We started from a nanobody of 126 residues, modelled against a 3-hydroxyacyl-CoA dehydrogenase family protein from Halostagnicola sp. A-GB9-2. Its CDR2 loop lay against the target's helices, while CDR3 ran along a strand. Every structure and outcome here came from computation, and nothing was measured at the bench.

The target sequence was: MQITVLGAGSMGHGIAQVSAMAGHDVVLRDINSEFVEDGLEGIRDNLQGGVDRDKVTETEMADTLARIEGTTDLEAAVEDADLVVEAVPEDMDLKQEVFADVEAAAGEETVIASNTSSL

The starting nanobody was: QVQLQESGGGLVMTGGSLRLSCAVSGRTSGIHSVAWFRQAPGKEREFVSGMERILRVTYSADSVKDRFTISRDKTKNTVYLQMNSLKPEDTAVYYCAAAELMGARSFKKLEKYGYWGQGTQVTVSS

The two are predicted to dock like this:
């Protein structure tokens, strides 16, 4: 399954890491390429920490990293996704805008998950 | 614009070694992946070895992973392919390619690379 995570902050790259460790193909997307880079480096550092403590094998780390890609292009990130997980900051206007853009670009069978608050 | 220039090709005997160089110049700030591809006569261009700087991974095709090593000299902005224990089957034009790919998932996909060198010939004789 292909899982797209929108938002490369601490929640987003954590979701991306867990999804890739579970064997899924993962796209991590944010509008800012530096946030995507930081998120990807965070995943690598976490996996390396796991290897150093014998919680993750080197083979598991390599296989996990091989499933991960980053991008800033929303349409490319979601057009083939089976699941889209929204992990952008808690700003309801931002979340609504992201949700609308995803619905416009994603396939009809794509599942879209959002964590909304009662703001 | 990004420009790539390969060098180091030539004629070598079976069992010999060559080191290919790919000098990367121009607007390189968005370049995260550099890879080597090769194309033998009558065959499709195929992935040989590549490196991605964000996840800090390298990867080589199974047919060459024990013999070829990819590396980088940051000070010269140059990527190398060290080719050891060369076989006649390694005879091909070798191309350097660069991409704005972040991560390794699409690393081997030829269509993801937007910048290509002109190629350098490697010929391995018996």
């Amino acid at each position: 399954m292909q899982i797209t995570v929108l938002g490369a902050g601490s929640m987003g790259h954590g979701i991306a890491q867990v999804s890739a460790m579970a064997g899924h193909d993962v796209v991590l997307r944010d509008i800012n390429s530096e946030f995507v880079e930081d998120g990807l480096e965070g995943i690598r550092d976490n996996l390396q920490g796991g290897v150093d403590r014998d919680k993750v094998t080197e083979t598991e780390m390599a296989d996990t990293l091989a499933r991960i890609e980053g991008t800033t292009d929303l349409e490319a990130a979601v057009e083939d996704a089976d699941l889209v997980v929204e992990a952008v900051p808690e700003d309801m206007d931002l979340k609504q805008e992201v949700f609308a853009d995803v619905e416009a670009a994603a396939g009809e069978e794509t599942v879209i998950a959002s964590n909304t608050s009662s703001l | 614009q990004v420009q790539l220039q390969e060098s180091g090709g030539g004629l070598v005997m079976t069992g010999g070694s060559l080191r290919l160089s790919c000098a990367v110049s121009g607007r390189t700030s968005g370049i995260h992946s550099v890879a080597w591809f090769r194309q033998a006569p009558g065959k499709e261009r195929e992935f040989v070895s590549g490196m991605e700087r964000i996840l800090r991974v390298t990867y080589s095709a199974d047919s060459v992973k024990d013999r070829f090593t990819i590396s980088r000299d940051k000070t010269k902005n140059t990527v190398y392919l060290q080719m050891n224990s060369l076989k006649p089957e390694d005879t091909a034009v070798y191309y350097c390619a660069a991409a704005e790919l972040m991560g390794a998932r699409s690393f081997k996909k030829l269509e993801k690379y937007g910048y290509w060198g002109q190629g350098t010939q490697v010929t391995v004789s018996s």

Residues were numbered sequentially along each chain, not by an antibody scheme. In CDR2, Ile54, Leu55 and Val57 covered a hydrophobic patch formed by the target's Leu40 and Leu65, flanked by salt bridges from the binder's Arg53 and Arg56. In CDR3, Met102 and Ala104 made backbone hydrogen bonds to the target strand, and Arg105 reached the target's acidic Asp25 and Glu69. A script introduced mutations, each time into the best design so far, the incumbent.

Under V34Y, the predicted interface became neither stronger nor weaker. Neither valine nor tyrosine at this CDR1 position kept hold of the target, so the larger ring apparently had nothing to engage. The starting design remained the incumbent.

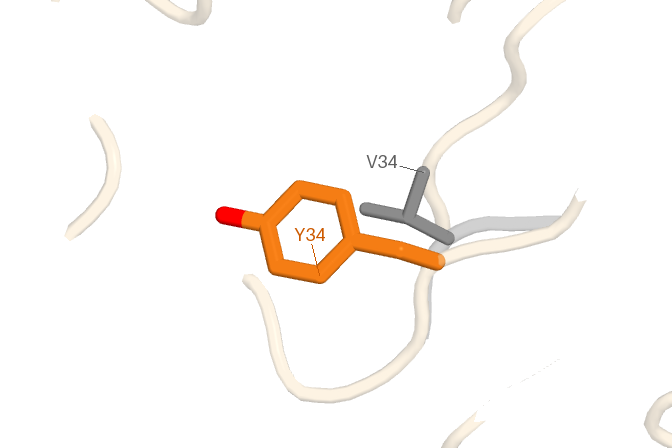
V34Y is shown with the old side chain in gray and the new in orange; target residues, blue in close-ups, are too distant to appear here. The close-ups each come from a single predicted structure, whose polar contacts are dashed; only those that persist from model to model count as bonds in the text.

Predicted binding after M102L/S106G, both in CDR3, was weaker. Leucine kept methionine's backbone bond to target Gly70 and its contact with Val36, but touched Glu37 instead of Thr71. Glycine gave up serine's hydrogen bond to target Glu69. New contacts from the binder's Tyr59 did not compensate, and this design alone could not assign the blame.

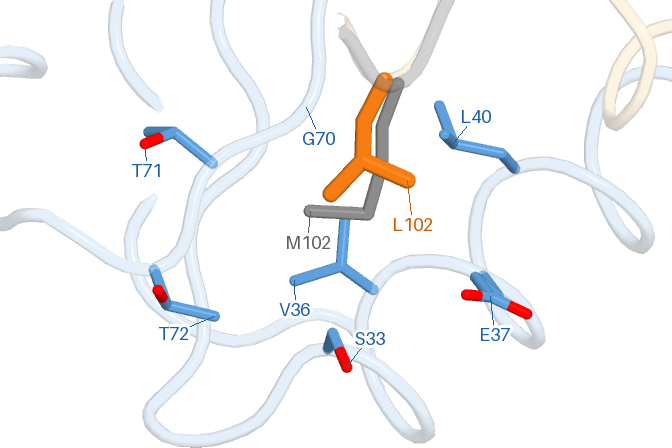
M102L is shown among target Val36, Glu37, Gly70 and Thr71.

The R56N design's computed affinity probably stayed level with the incumbent's. In CDR2, Arg56 had paired with target Asp45 while pressing against the like-charged Arg44. Asparagine only grazed Arg44, so attraction and repulsion may have vanished together. The mutation was not kept.

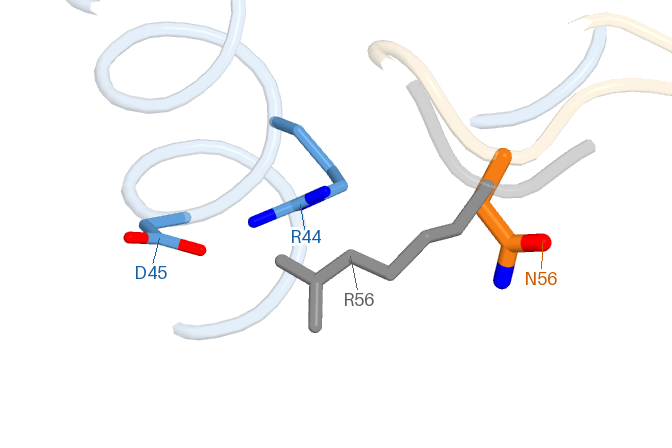
R56N is shown beside target Arg44 and Asp45.

In models of the complex, the I54Y design bound far less favorably than the incumbent. Isoleucine had rested on the target's helical Glu37 and Leu40, whereas tyrosine could not be placed reliably. The ring may have been too large for that spot.

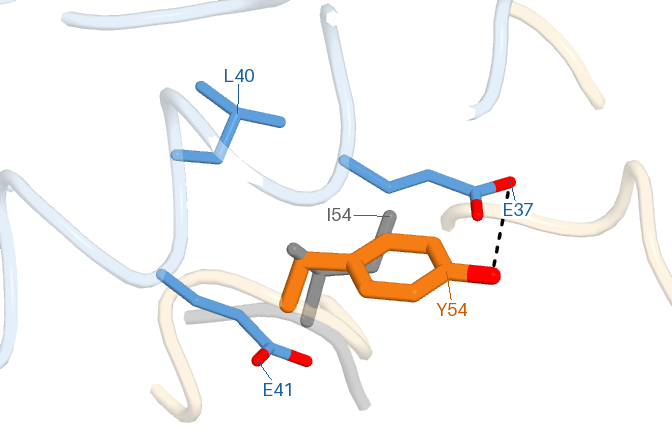
I54Y is shown against target Glu37, Leu40 and Glu41.

With R105N, binding was expected to decrease. Asparagine still lay against target Asp25, Arg67 and Glu69, and its backbone bonded to Ile68. But arginine's salt bridges to the acids and its hydrogen bond to target Gln2 were gone, suggesting that a short, neutral side chain served this patch poorly.

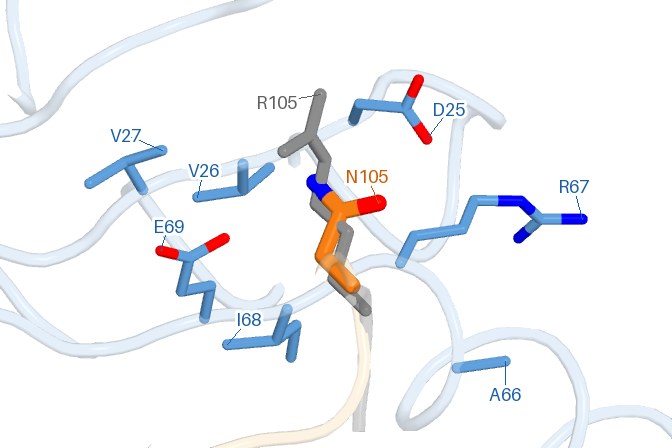
R105N is shown with target Asp25, Arg67, Ile68 and Glu69.

Under G103D/R105K, the predicted interface became far weaker. The binder's Gly103 had skimmed target Ile68 and Glu69, and Arg105 had engaged the acidic patch, but neither replacement could be positioned with confidence. Aspartate might have crowded the strand or repelled Glu69, though the pair left the cause open.

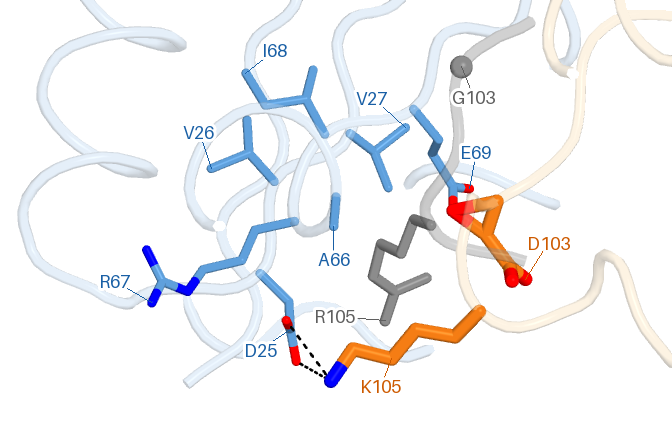
G103D/R105K is shown near target Asp25, Arg67, Ile68 and Glu69.

Computed binding after R56S was about the same, and the starting design stayed. Like asparagine, serine lost the salt bridge to target Asp45 and drew back from Arg44, again suggesting that arginine brought little net benefit.

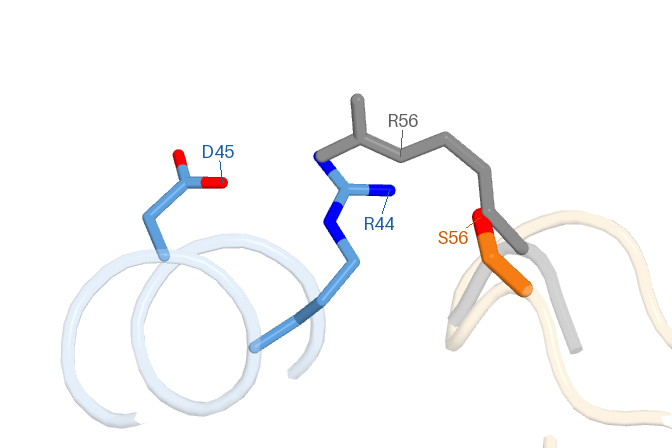
R56S is shown next to target Arg44 and Asp45.

The R53E/L101S design's predicted affinity probably rose above the incumbent's, and it took over. Reversing the charge in CDR2 removed a salt bridge to target Glu37, while Ser101 in CDR3, like leucine before it, only brushed target Glu69. Elsewhere, the binder's Tyr59 bonded to the backbone of target Ala62 and settled on Ala66. Target Glu69 gained a hydrogen bond from the binder's Ala104 backbone but lost its salt bridge with Arg105. The benefit may therefore have been indirect, and neither mutation could be credited alone.

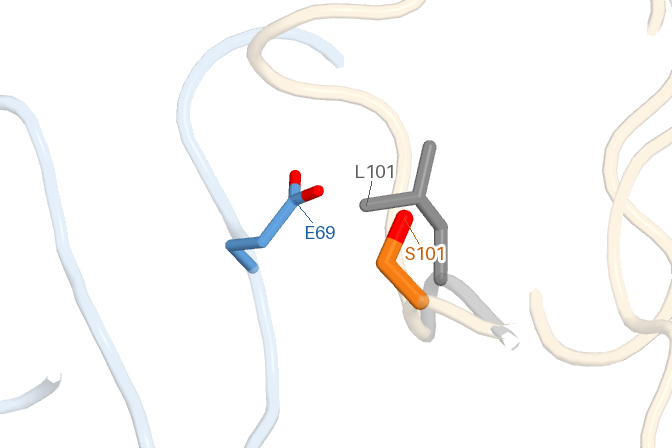
L101S is shown beside target Glu69.

In the modelled complex, the L55F design bound more favorably and became the incumbent. Phenylalanine kept leucine's contacts with target Leu40 and Leu65 and its backbone hydrogen bond to Arg44, and added packing against Arg44 and Ile68. The ring seemed to fill the hydrophobic space between helices and strand more completely. The binder's His32 also came to rest on target Glu37.

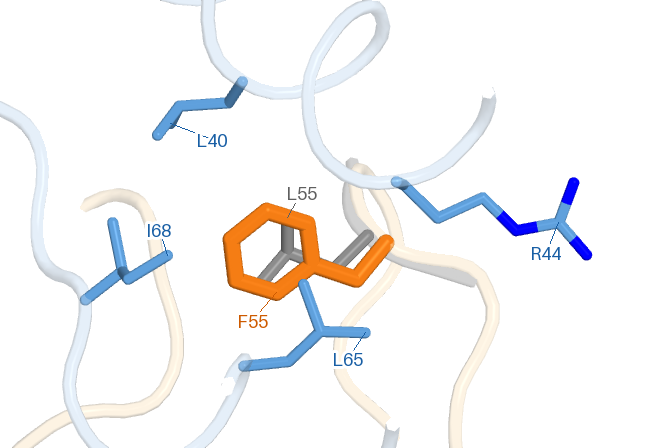
L55F is shown among target Leu40, Arg44, Leu65 and Ile68.

With M102L alone, binding was expected to fall below the incumbent's. Leucine again traded target Thr71 for Glu37, and the binder's Ala104 lost its hydrogen bond to target Glu69. Methionine's longer, unbranched chain probably followed the strand better, and it was retained.

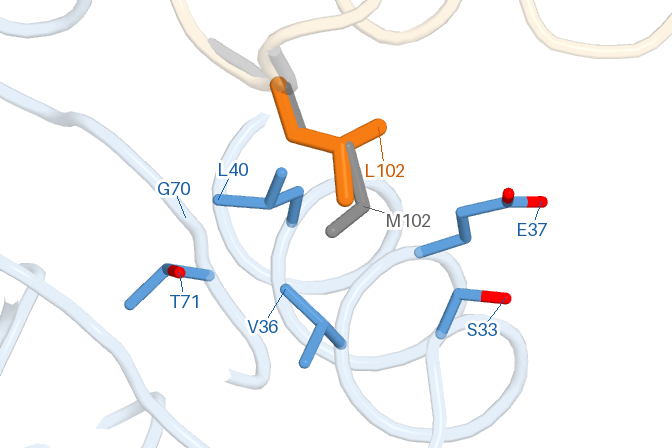
M102L is shown with target Val36, Glu37, Gly70 and Thr71.

Under G103K, the predicted interface became much weaker. Glycine had lightly touched target Leu40, Ile68 and Glu69, and lysine found no reliable placement. Designs with either charge here had now fared badly, pointing to a need for glycine's small size or backbone freedom.

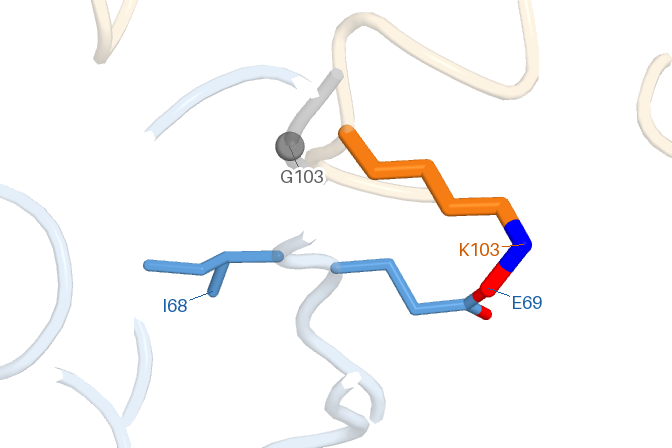
G103K is shown against target Ile68 and Glu69.

Predicted binding after G30S was essentially unchanged, so the incumbent stayed. Neither residue at this CDR1 position made lasting contact with the target. The binder's His32 slipped off target Glu37 at no evident cost.

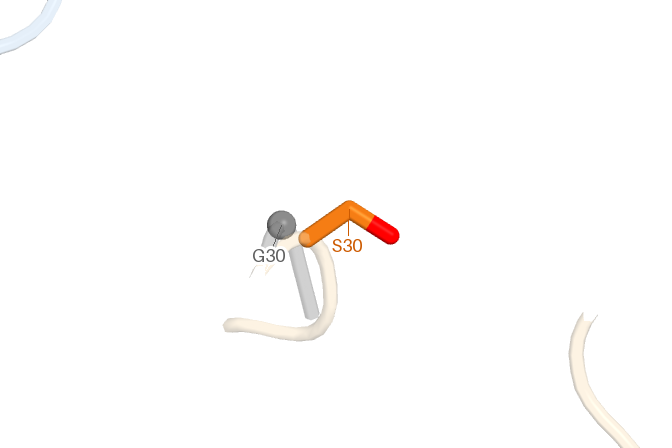
G30S is shown with no target residue near enough to draw.

The R105K design's computed affinity probably held level with the incumbent's. Lysine kept the hydrogen bonds to target Gln2, Ile68 and Glu69, although it lost the Asp25 salt bridge and the Arg67 contact. A long, positive side chain seemed to suffice, which cast suspicion on aspartate in the earlier G103D/R105K pair. Arginine was carried forward.

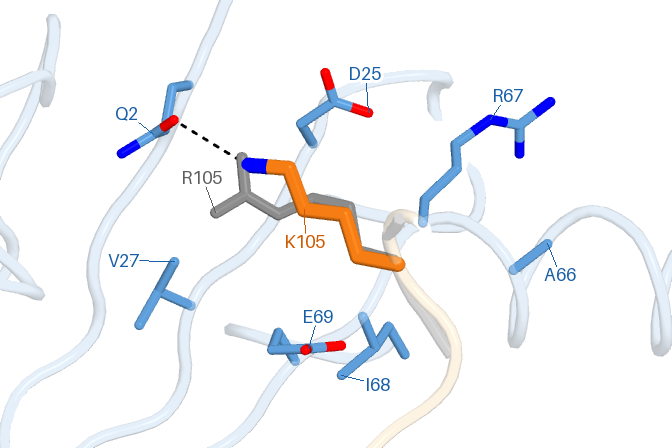
R105K is shown with target Gln2, Asp25, Arg67 and Glu69.

In models of the complex, the A104Q design bound much less favorably. Glutamine preserved alanine's backbone bond to target Ile68, lost the one to Glu69, and reached over to Leu65 and Ala66. Meanwhile the binder's Tyr59 let go of target Ala62, and Arg56 lost its salt bridge to target Asp45. The added bulk in CDR3 may have won its contacts by displacing CDR2.

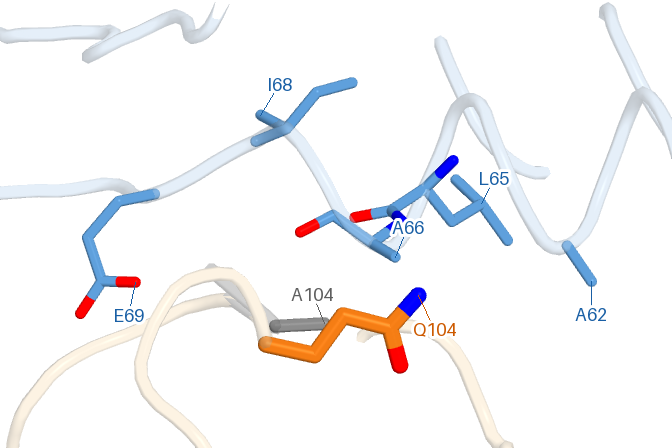
A104Q is shown near target Ala62, Leu65, Ala66 and Ile68.

With S106G alone, binding was expected to increase, and this design became the incumbent. Ser106 by now had no stable partner, and glycine merely grazed target Ala66. However, the binder's Phe107 settled on that alanine, and Arg105 regained its salt bridge to target Glu69, while the loop's backbone bonds to Glu69 disappeared. Glycine probably let CDR3 reseat itself. This also suggested that leucine had been the liability in M102L/S106G, although the background had since changed.

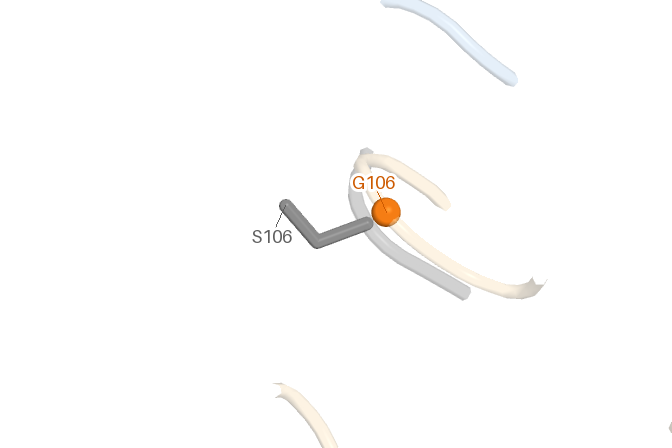
S106G is shown with no target residue close enough to include.

Under F55Y/G106T, the predicted interface became far weaker. Tyrosine still packed against target Leu40, Arg44 and Leu65, but exchanged packing on Ile68 for a hydrogen bond to its backbone. Threonine brushed target Glu69 instead of Ala66, and the neighboring Arg105 lost its hold on target Ile68 and its Glu69 salt bridge. Burying a hydroxyl, stiffening the loop, or both could have been responsible.

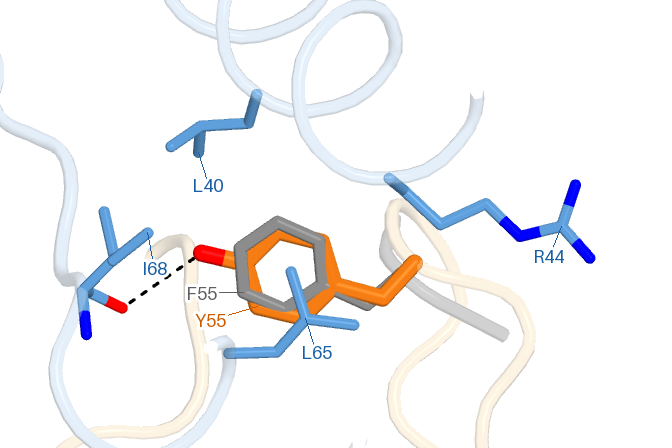
F55Y is shown among target Leu40, Arg44, Leu65 and Ile68.

Computed binding after Y59E was much weaker. In CDR2, tyrosine had lain against target Ala62 and Ala66 and hydrogen-bonded to their backbones. Glutamate held neither, and the binder's Phe107 also left Ala66. This small, nonpolar helical surface presumably suited a ring better than a charge.

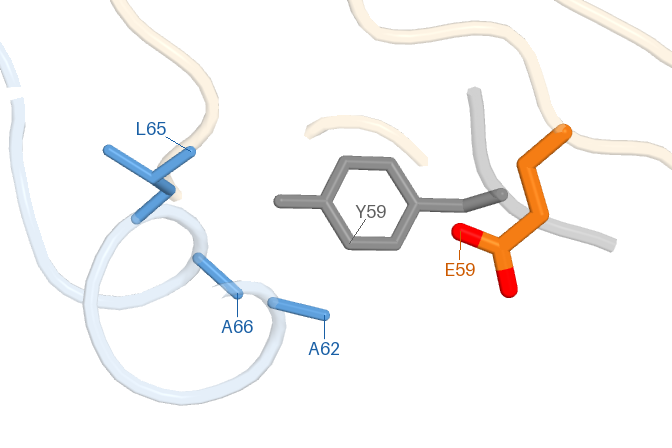
Y59E is shown beside target Ala62, Leu65 and Ala66.

The best design overall carried R53E/L55F/L101S/S106G. It was predicted to bind far better than the start, with a confidently modelled interface.

Its sequence was: QVQLQESGGGLVMTGGSLRLSCAVSGRTSGIHSVAWFRQAPGKEREFVSGMEEIFRVTYSADSVKDRFTISRDKTKNTVYLQMNSLKPEDTAVYYCAAAESMGARGFKKLEKYGYWGQGTQVTVSS

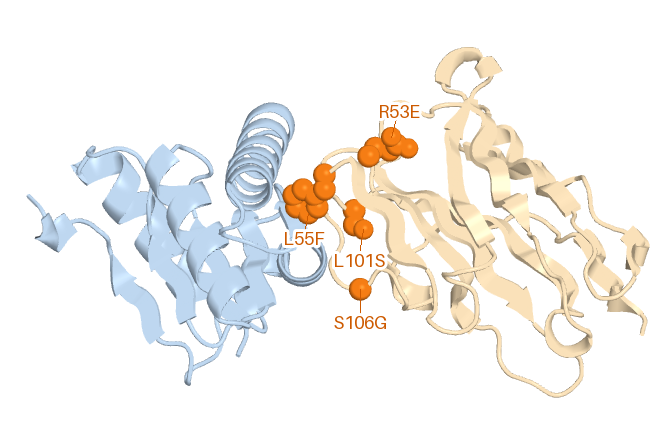
The whole final complex is shown with the target in pale blue, the binder in pale orange and the side chains that differ from the start as orange spheres.

What did this target want from a binder? Against its helices, the predictions favored fitted hydrophobic side chains in CDR2: Ile54 on target Leu40, Phe55 reaching from Leu40 to Leu65 and Ile68, and Tyr59 over target Ala62 and Ala66. Along its strand, they favored a CDR3 held by backbone hydrogen bonds, with a flexible Met102, small residues at 103 and 104, a long positive side chain at 105 for the acidic patch, and Gly106 beside a Phe107 that rested on target Ala66.

The binder's positions 30, 34 and 56 tolerated what was tried. The predictions argued against tyrosine at 54, glutamate at 59, leucine at 102, bulk at 103 or 104, a short neutral residue at 105, and the F55Y/G106T combination. They tended to favor mutations that left the neighboring residues well seated, even when the mutated residue itself touched little.